The target is a bacterial OmpA family protein.

Target sequence: MAIKVQGYPGSRVVIDGHTDSVGSKEYNQELSVNRAKAVRDYFLTIENLINFQIEIHGYGESQPIAPNETEEGREKNRRVEIIIVP

Starting nanobody, numbered sequentially along the chain: QVQLVESGGGLVQPGGSLRLSCAASGFISGITGMYWVRQAPGKGPEWLSHMRLKDGSVKYTDSVKGRFTISRDNAKNTLYLQMNSLKPDDTAVYYCVALLRGGRLRFYWGQGTQVTVSS

All structures and changes in binding described here are computed predictions, and none has been confirmed by measurement.

## Design 1

Problem: The binder's R52 (CDR2) grazes the target's M1. In CDR3, F107 packs against the target's V39, Y42, F43 and I82 and forms a backbone hydrogen bond with V80, while Y108 rests on the target's K76 and R79. With R52->M, F107->V and Y108->E, is the binder expected to keep, gain or lose binding?

Solution: It is likely to lose a great deal, and no reliable pose emerges. Removing two aromatic rings probably costs packing, though the mutations cannot be judged separately.

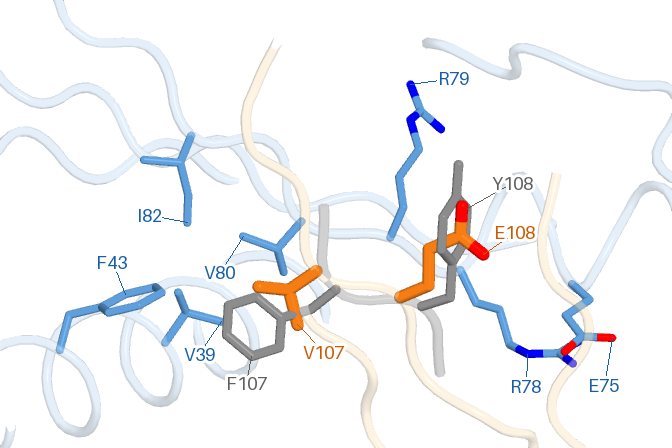
F107->V and Y108->E near the target's V39, F43, R79 and I82, with old side chains gray, new ones orange and target residues blue. Throughout, dashed lines are the polar contacts of just the one model drawn; the text follows the consensus of the predictions, so the two can differ.

## Design 2

Problem: The binder's L99 (CDR3) touches the target's I3, and F107 occupies its hydrophobic patch. Do L99->Y and F107->D leave predicted binding unchanged?

Solution: No, it goes down sharply, with no dependable pose. Burying a charged aspartate among nonpolar side chains is a plausible cause.

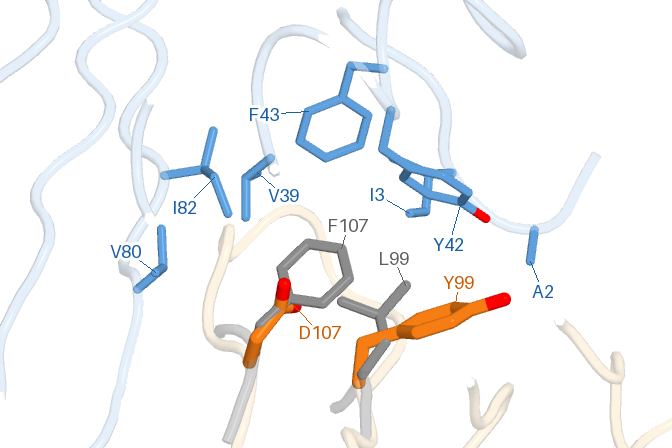
F107->D and L99->Y, laid onto the earlier pose, near the target's I3, V39, Y42 and F43.

## Design 3

Problem: In the binder's CDR3, R101 brushes the target's A2 and I3, while R104 forms a salt bridge with E81 and touches I83. True or false: R101->K and R104->T, together with F107->V at the hydrophobic patch, change predicted binding very little.

Solution: False; it deteriorates, and the pose is uncertain. Valine may be too short to replace the ring, but the other mutations could contribute.

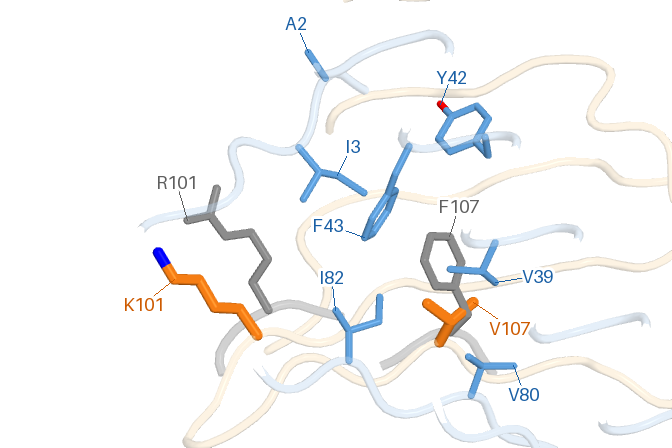
F107->V and R101->K near the target's A2, I3, V39 and F43.

## Design 4

Problem: The binder's R104 and R106 both form salt bridges with the target's E81, and F107 lies on the patch alongside. If the starting design acquires R104->L, R106->Y and F107->T, which way would binding be expected to move?

Solution: Far downward, with no convincing pose. Both positive charges and the ring disappear together, so no single loss can be blamed.

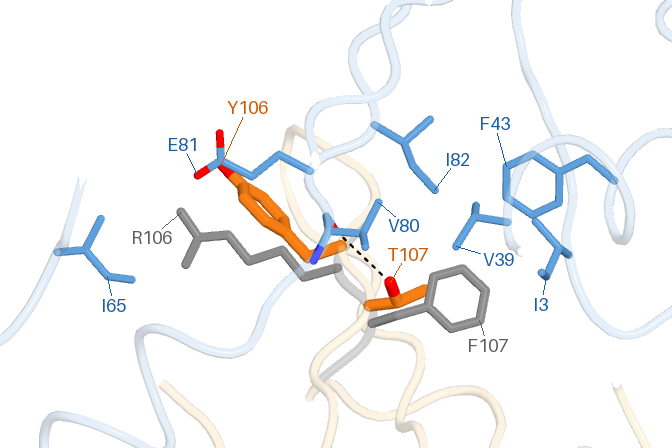
F107->T and R106->Y near the target's V39, F43, E81 and I82.

## Design 5

Problem: The binder's G33 (CDR1) and K54 (CDR2) make no lasting contact with the target. Is predicted binding gained or reduced with G33->E and K54->S?

Solution: Gained, and this becomes the best design so far. E33 only skims the target's A2 and S54 has no steady partner, so the contacts do not explain the gain.

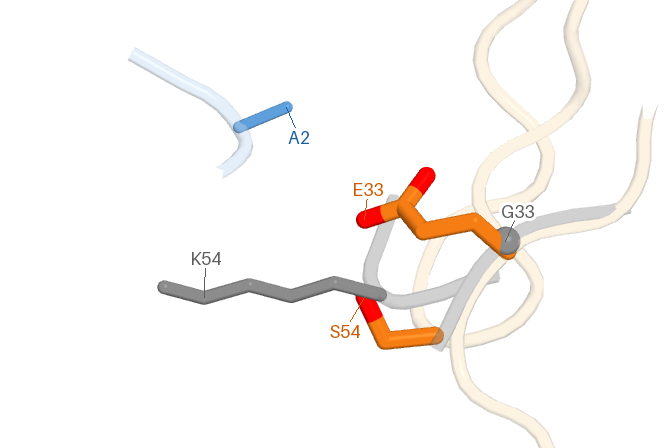
G33->E and K54->S with the target's A2.

## Design 6

Problem: The binder's F107 covers the hydrophobic patch, and Y108 leans on the target's K76 and R79. Say what F107->H and Y108->L do to the modelled interaction.

Solution: They loosen it greatly, leaving no trustworthy pose. Histidine may be too polar for the patch, and leucine may cover the long lysine and arginine side chains less well than a flat ring.

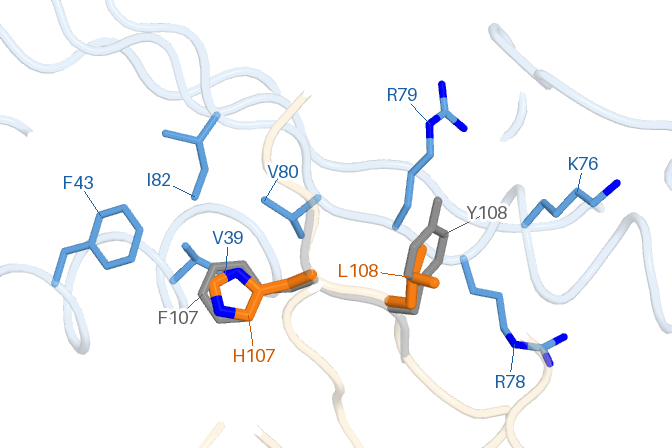
F107->H and Y108->L near the target's V39, F43, K76 and R79.

## Design 7

Problem: The binder's R52 now touches the target's A2, and R101 hydrogen-bonds to A2's backbone and contacts I3. The binder's L105 (CDR3) packs on the target's I82 and pairs with its backbone. Should R52->S, R101->D and L105->S keep, raise or lower predicted binding?

Solution: They are likely to lower it steeply, and the pose is unresolved. All three side chains become shorter, which may strip away too much packing.

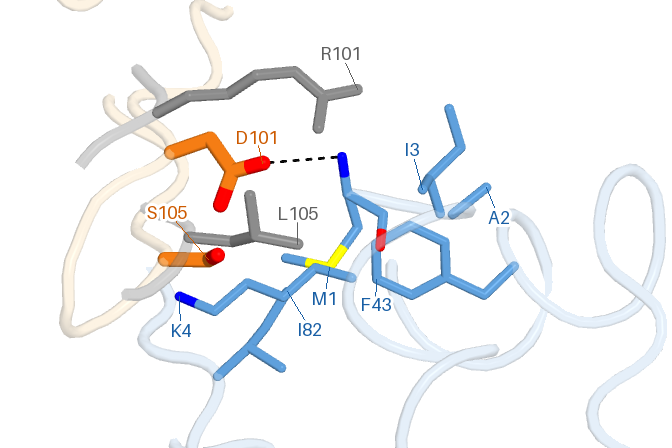
L105->S and R101->D near the target's A2, I3 and I82.

## Design 8

Problem: In the best design so far, the binder's R104 packs on the target's I83, without its earlier salt bridge. Does R104->I leave predicted binding unchanged?

Solution: No, it goes up, and the mutation is carried forward. I104 packs against the target's E81. A compact, beta-branched side chain may suit this stretch of CDR3, which runs along a target strand, and the charge seems dispensable.

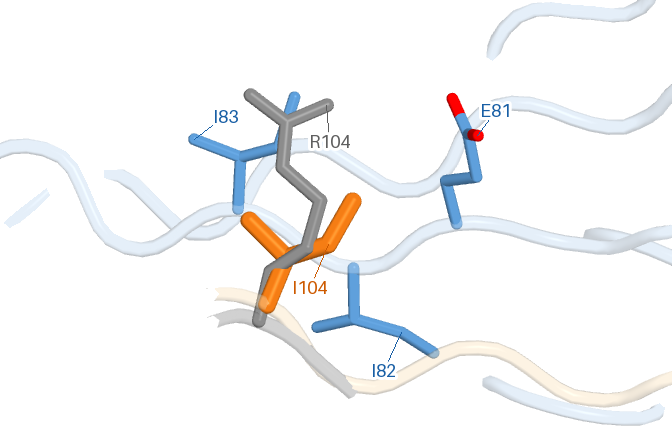
R104->I beside the target's E81, I82 and I83.

## Design 9

Problem: The binder's Y35 (CDR1) packs on and hydrogen-bonds to the target's Y42, and R52 grazes M1 and A2. The binder's R106 forms a salt bridge with the target's E81 and lies against the like-charged R79. True or false: Y35->V, R52->Y and R106->K barely alter predicted binding.

Solution: False; it deteriorates greatly. K106 keeps the salt bridge, and Y52 packs on M1 and bonds to its backbone. V35 still touches Y42 but cannot hydrogen-bond to it, although the binder's H50 now does. The framework's W47 shifts from the target's A38 and V39 toward D41 and T45, so a disturbed fit on that helix may be responsible.

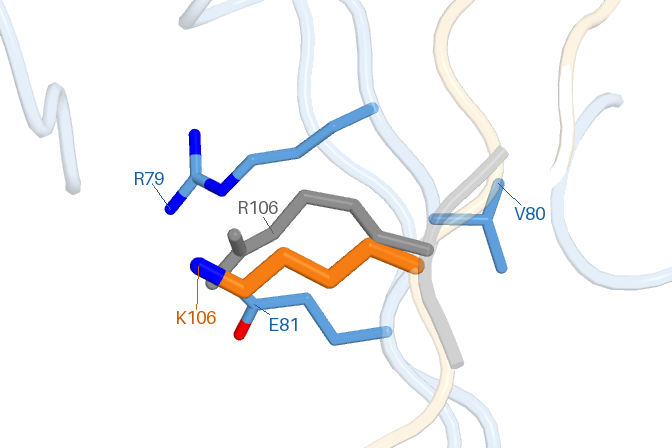
R106->K beside the target's R79, V80 and E81.

## Design 10

Problem: The binder's R52 skims the target's M1 and A2, I104 touches E81, and Y108 rests on K76 and R79. If the best design so far acquires R52->Y, I104->L and Y108->S, where would predicted binding move?

Solution: A long way downward, with no reliable pose. Serine's inability to replace the packing of Y108 is one possible reason.

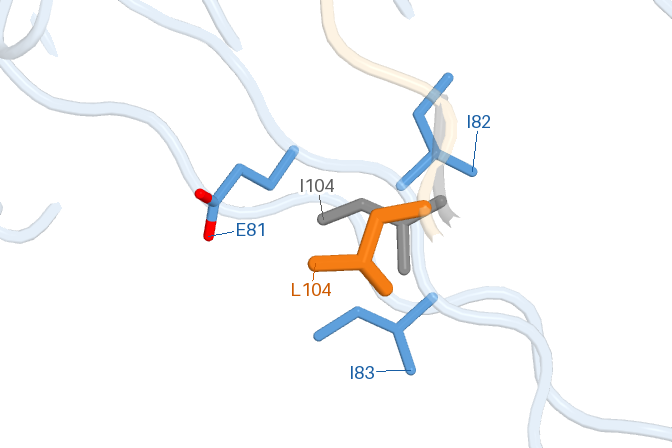
I104->L beside the target's E81, I82 and I83.

## Design 11

Problem: The binder's I104 contacts the target's E81, and Y108 contacts K76 and R79. Is predicted binding gained or reduced with I104->W and Y108->D?

Solution: Greatly reduced, and no clear pose forms. An acid might seem suited to two basic neighbors, but ring packing may matter more. The bulky tryptophan could also be at fault.

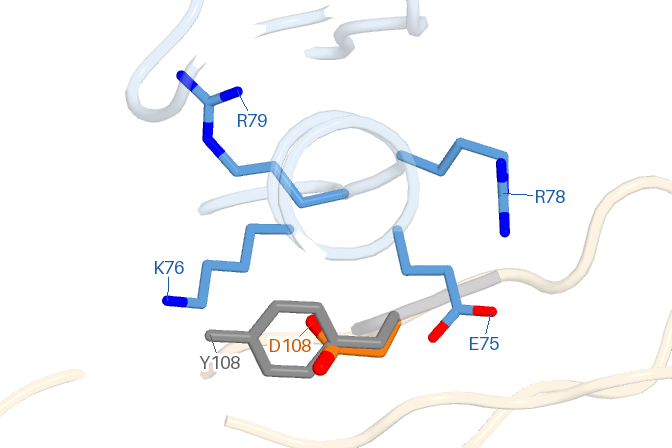
Y108->D near the target's E75, K76, R78 and R79.

## Design 12

Problem: The binder's L105 packs on the target's I82 and shares a backbone hydrogen bond with it. Say what L105->Y does to the modelled interaction.

Solution: It loosens it. Y105 keeps both contacts, reaches the target's I3 and hydrogen-bonds to the backbone of K4. The contacts do not account for the loss, a reminder that more of them need not mean a better design.

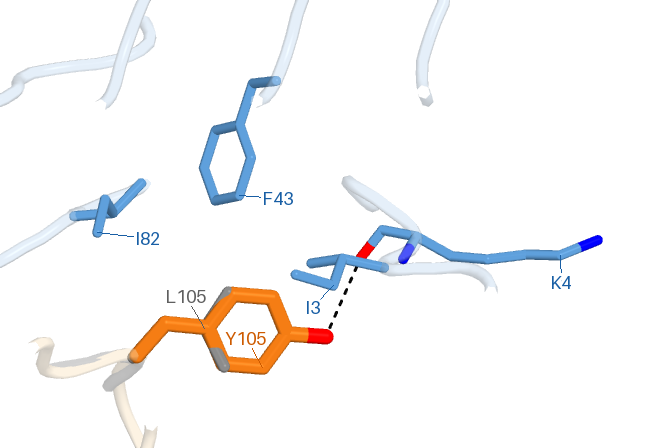
L105->Y near the target's I3, K4, F43 and I82.

## Design 13

Problem: The binder's I28 and S29 (CDR1) and L53 (CDR2) have no steady target partners. With I28->T, S29->L and L53->V, is the binder expected to keep, gain or lose binding?

Solution: It is likely to gain, and all three are carried forward. None makes lasting contact, but the framework's W109 now packs on the target's V39 and V80, and G110 forms a backbone hydrogen bond to R78. The effect may be indirect, through how the binder sits.

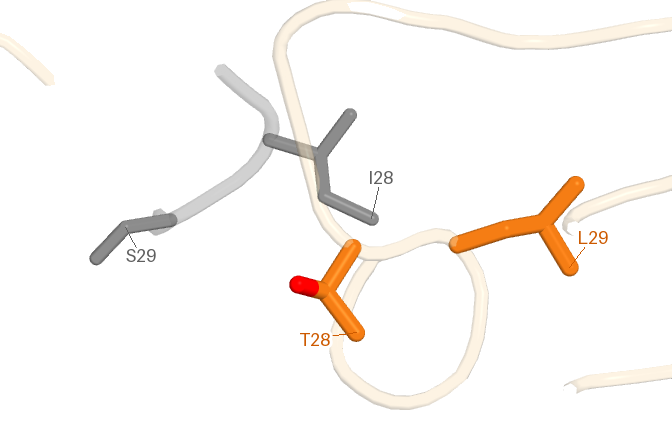
I28->T and S29->L, with the old binder laid onto the new pose and no target residue close enough to draw.

## Design 14

Problem: The binder's R101 now has no persistent target contact. Does R101->I leave predicted binding unchanged?

Solution: No, it goes down. I101 has no persistent contact either, so the interface offers no direct explanation.

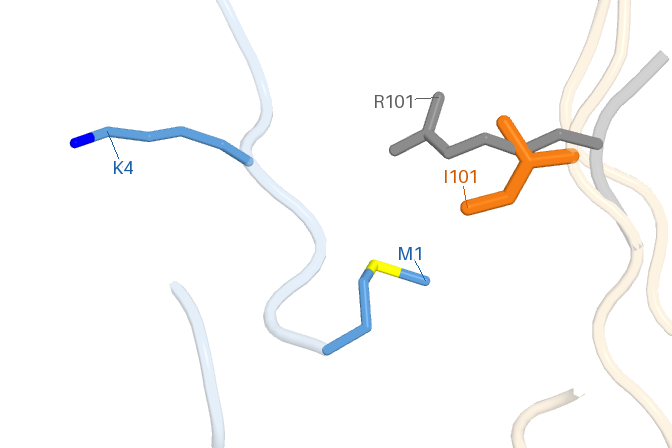
R101->I with the target's M1 and K4.

## Design 15

Problem: The binder's F107 still packs on the target's V39, Y42, F43 and I82. True or false: F107->W changes predicted binding very little.

Solution: False; it deteriorates sharply. W107 keeps the backbone bond to V80 and reaches I3, but leaves F43 and I82. The binder's Q1, L105 and W109 also lose packing on the target's K76, I82 and V39 respectively, suggesting that the larger ring displaces the binder.

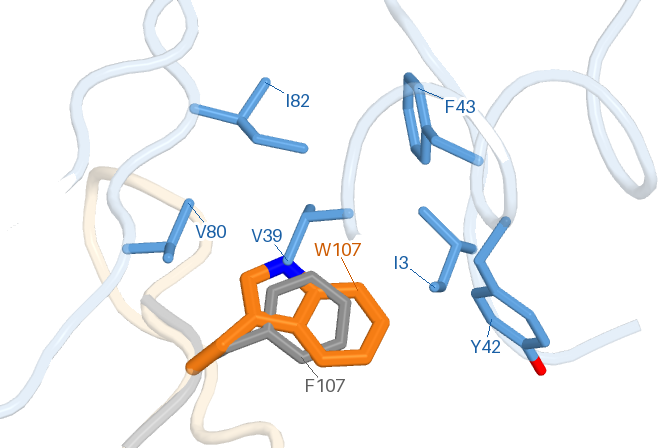
F107->W among the target's I3, V39, Y42, F43 and I82.

## Design 16

Problem: The binder's H50 (CDR2) brushes the target's Y42, I104 now packs on E81 and I83, and R106 forms a salt bridge with E81. Given H50->R, I104->A and R106->Y, which direction would predicted binding take?

Solution: Steeply downward. R50 still only brushes Y42, A104 just grazes I82, and Y106 touches E81 without a salt bridge. The binder's W109 also leaves V39. A weaker hold on the target strand is the likely reason.

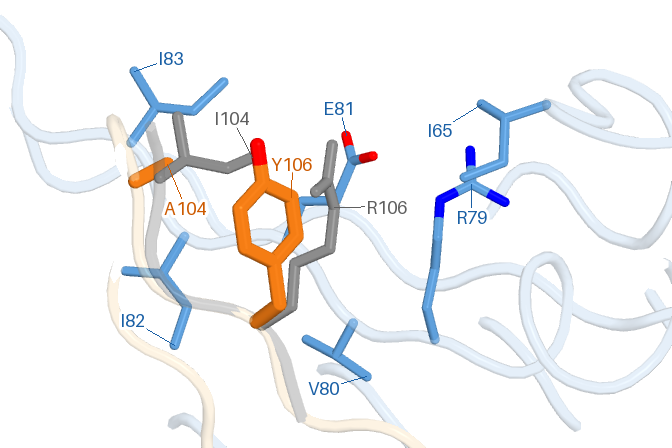
R106->Y and I104->A near the target's R79, E81, I82 and I83.

## Design 17

Problem: The binder's I104 lies on the target's E81 and I83, and F107 fills the patch. Is predicted binding gained or reduced with I104->V and F107->Y?

Solution: Much reduced. V104 loses I83, and Y107 trades Y42 for I3. The binder's Y35 loses its hydrogen bond to Y42, and W109 leaves V39 and V80. The added hydroxyl may fit poorly, though the shorter valine could share the blame.

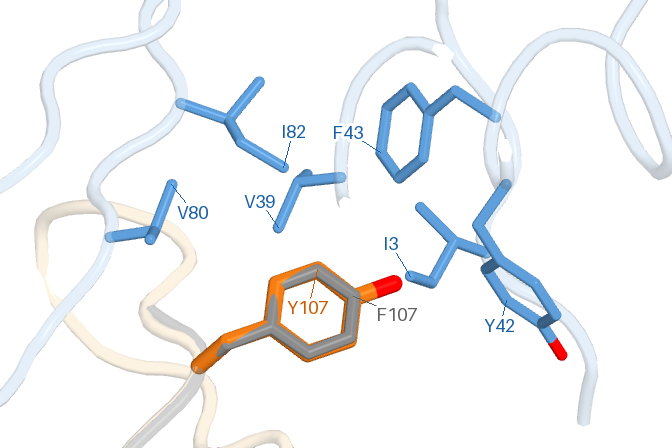
F107->Y among the target's I3, V39, Y42, F43 and I82.

## Design 18

Problem: The binder's F107 spans the target's V39, Y42, F43 and I82. Say what F107->L does to the modelled interaction.

Solution: It loosens it. L107 keeps V39, F43 and the backbone bond to V80, but misses Y42 and I82. The binder's Y35 loses its hydrogen bond, and L105 its packing on I82. Leucine is suitably nonpolar but seems too small to span the patch.

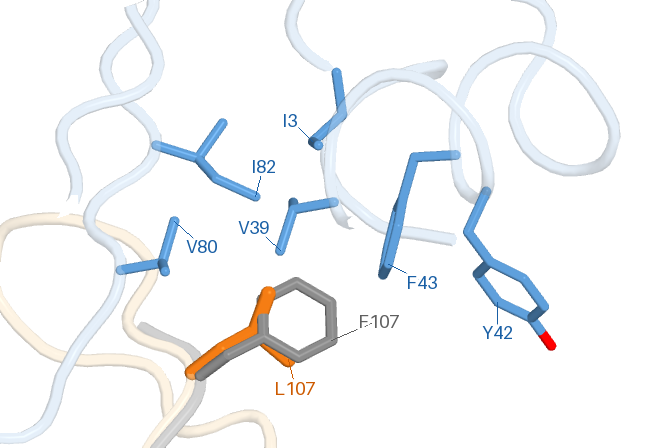
F107->L among the target's V39, Y42, F43 and I82.

## What the predictions favor

Design 13 is the overall best, carrying I28->T, S29->L, G33->E, L53->V, K54->S and R104->I. It is predicted to bind far better than the start, with a confidently modelled interface.

Final sequence: QVQLVESGGGLVQPGGSLRLSCAASGFTLGITEMYWVRQAPGKGPEWLSHMRVSDGSVKYTDSVKGRFTISRDNAKNTLYLQMNSLKPDDTAVYYCVALLRGGILRFYWGQGTQVTVSS

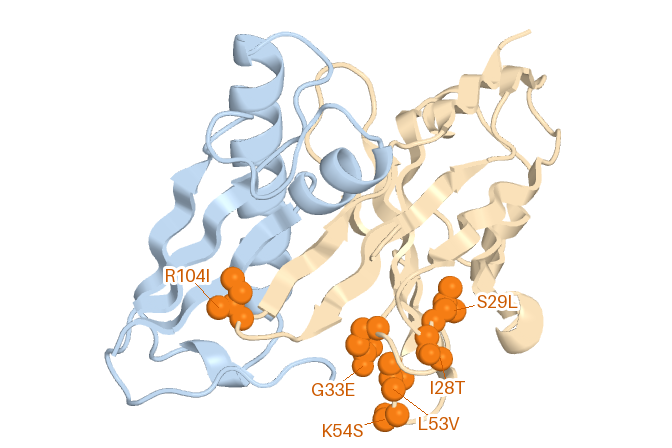
The final complex, with the target pale blue, the binder pale orange and side chains that differ from the start as orange spheres.

The predictions favor a binder whose backbone pairs with the target's R78, V80 and I82, through W109, F107 and L105. Phenylalanine at binder position 107 appears to fit the V39, Y42, F43 and I82 patch best: tryptophan and leucine each do worse alone, and every combination replacing it also does worse. Isoleucine is preferred over arginine at 104, and leucine over tyrosine at 105.

The evidence for keeping the binder's R106 against the target's E81, Y108 against K76 and R79, and Y35 against Y42 is less direct, because these change only in combinations. The framework's P45, W47 and W109 cover the target helix from N34 to Y42 and are never mutated.

The models argue against resizing the ring at 107, placing polar groups in its patch, or giving up the packing along the target strand. Residues with little or no contact still deserve attention, since changes in CDR1 and CDR2 bring predicted gains, while R101->I brings a predicted loss.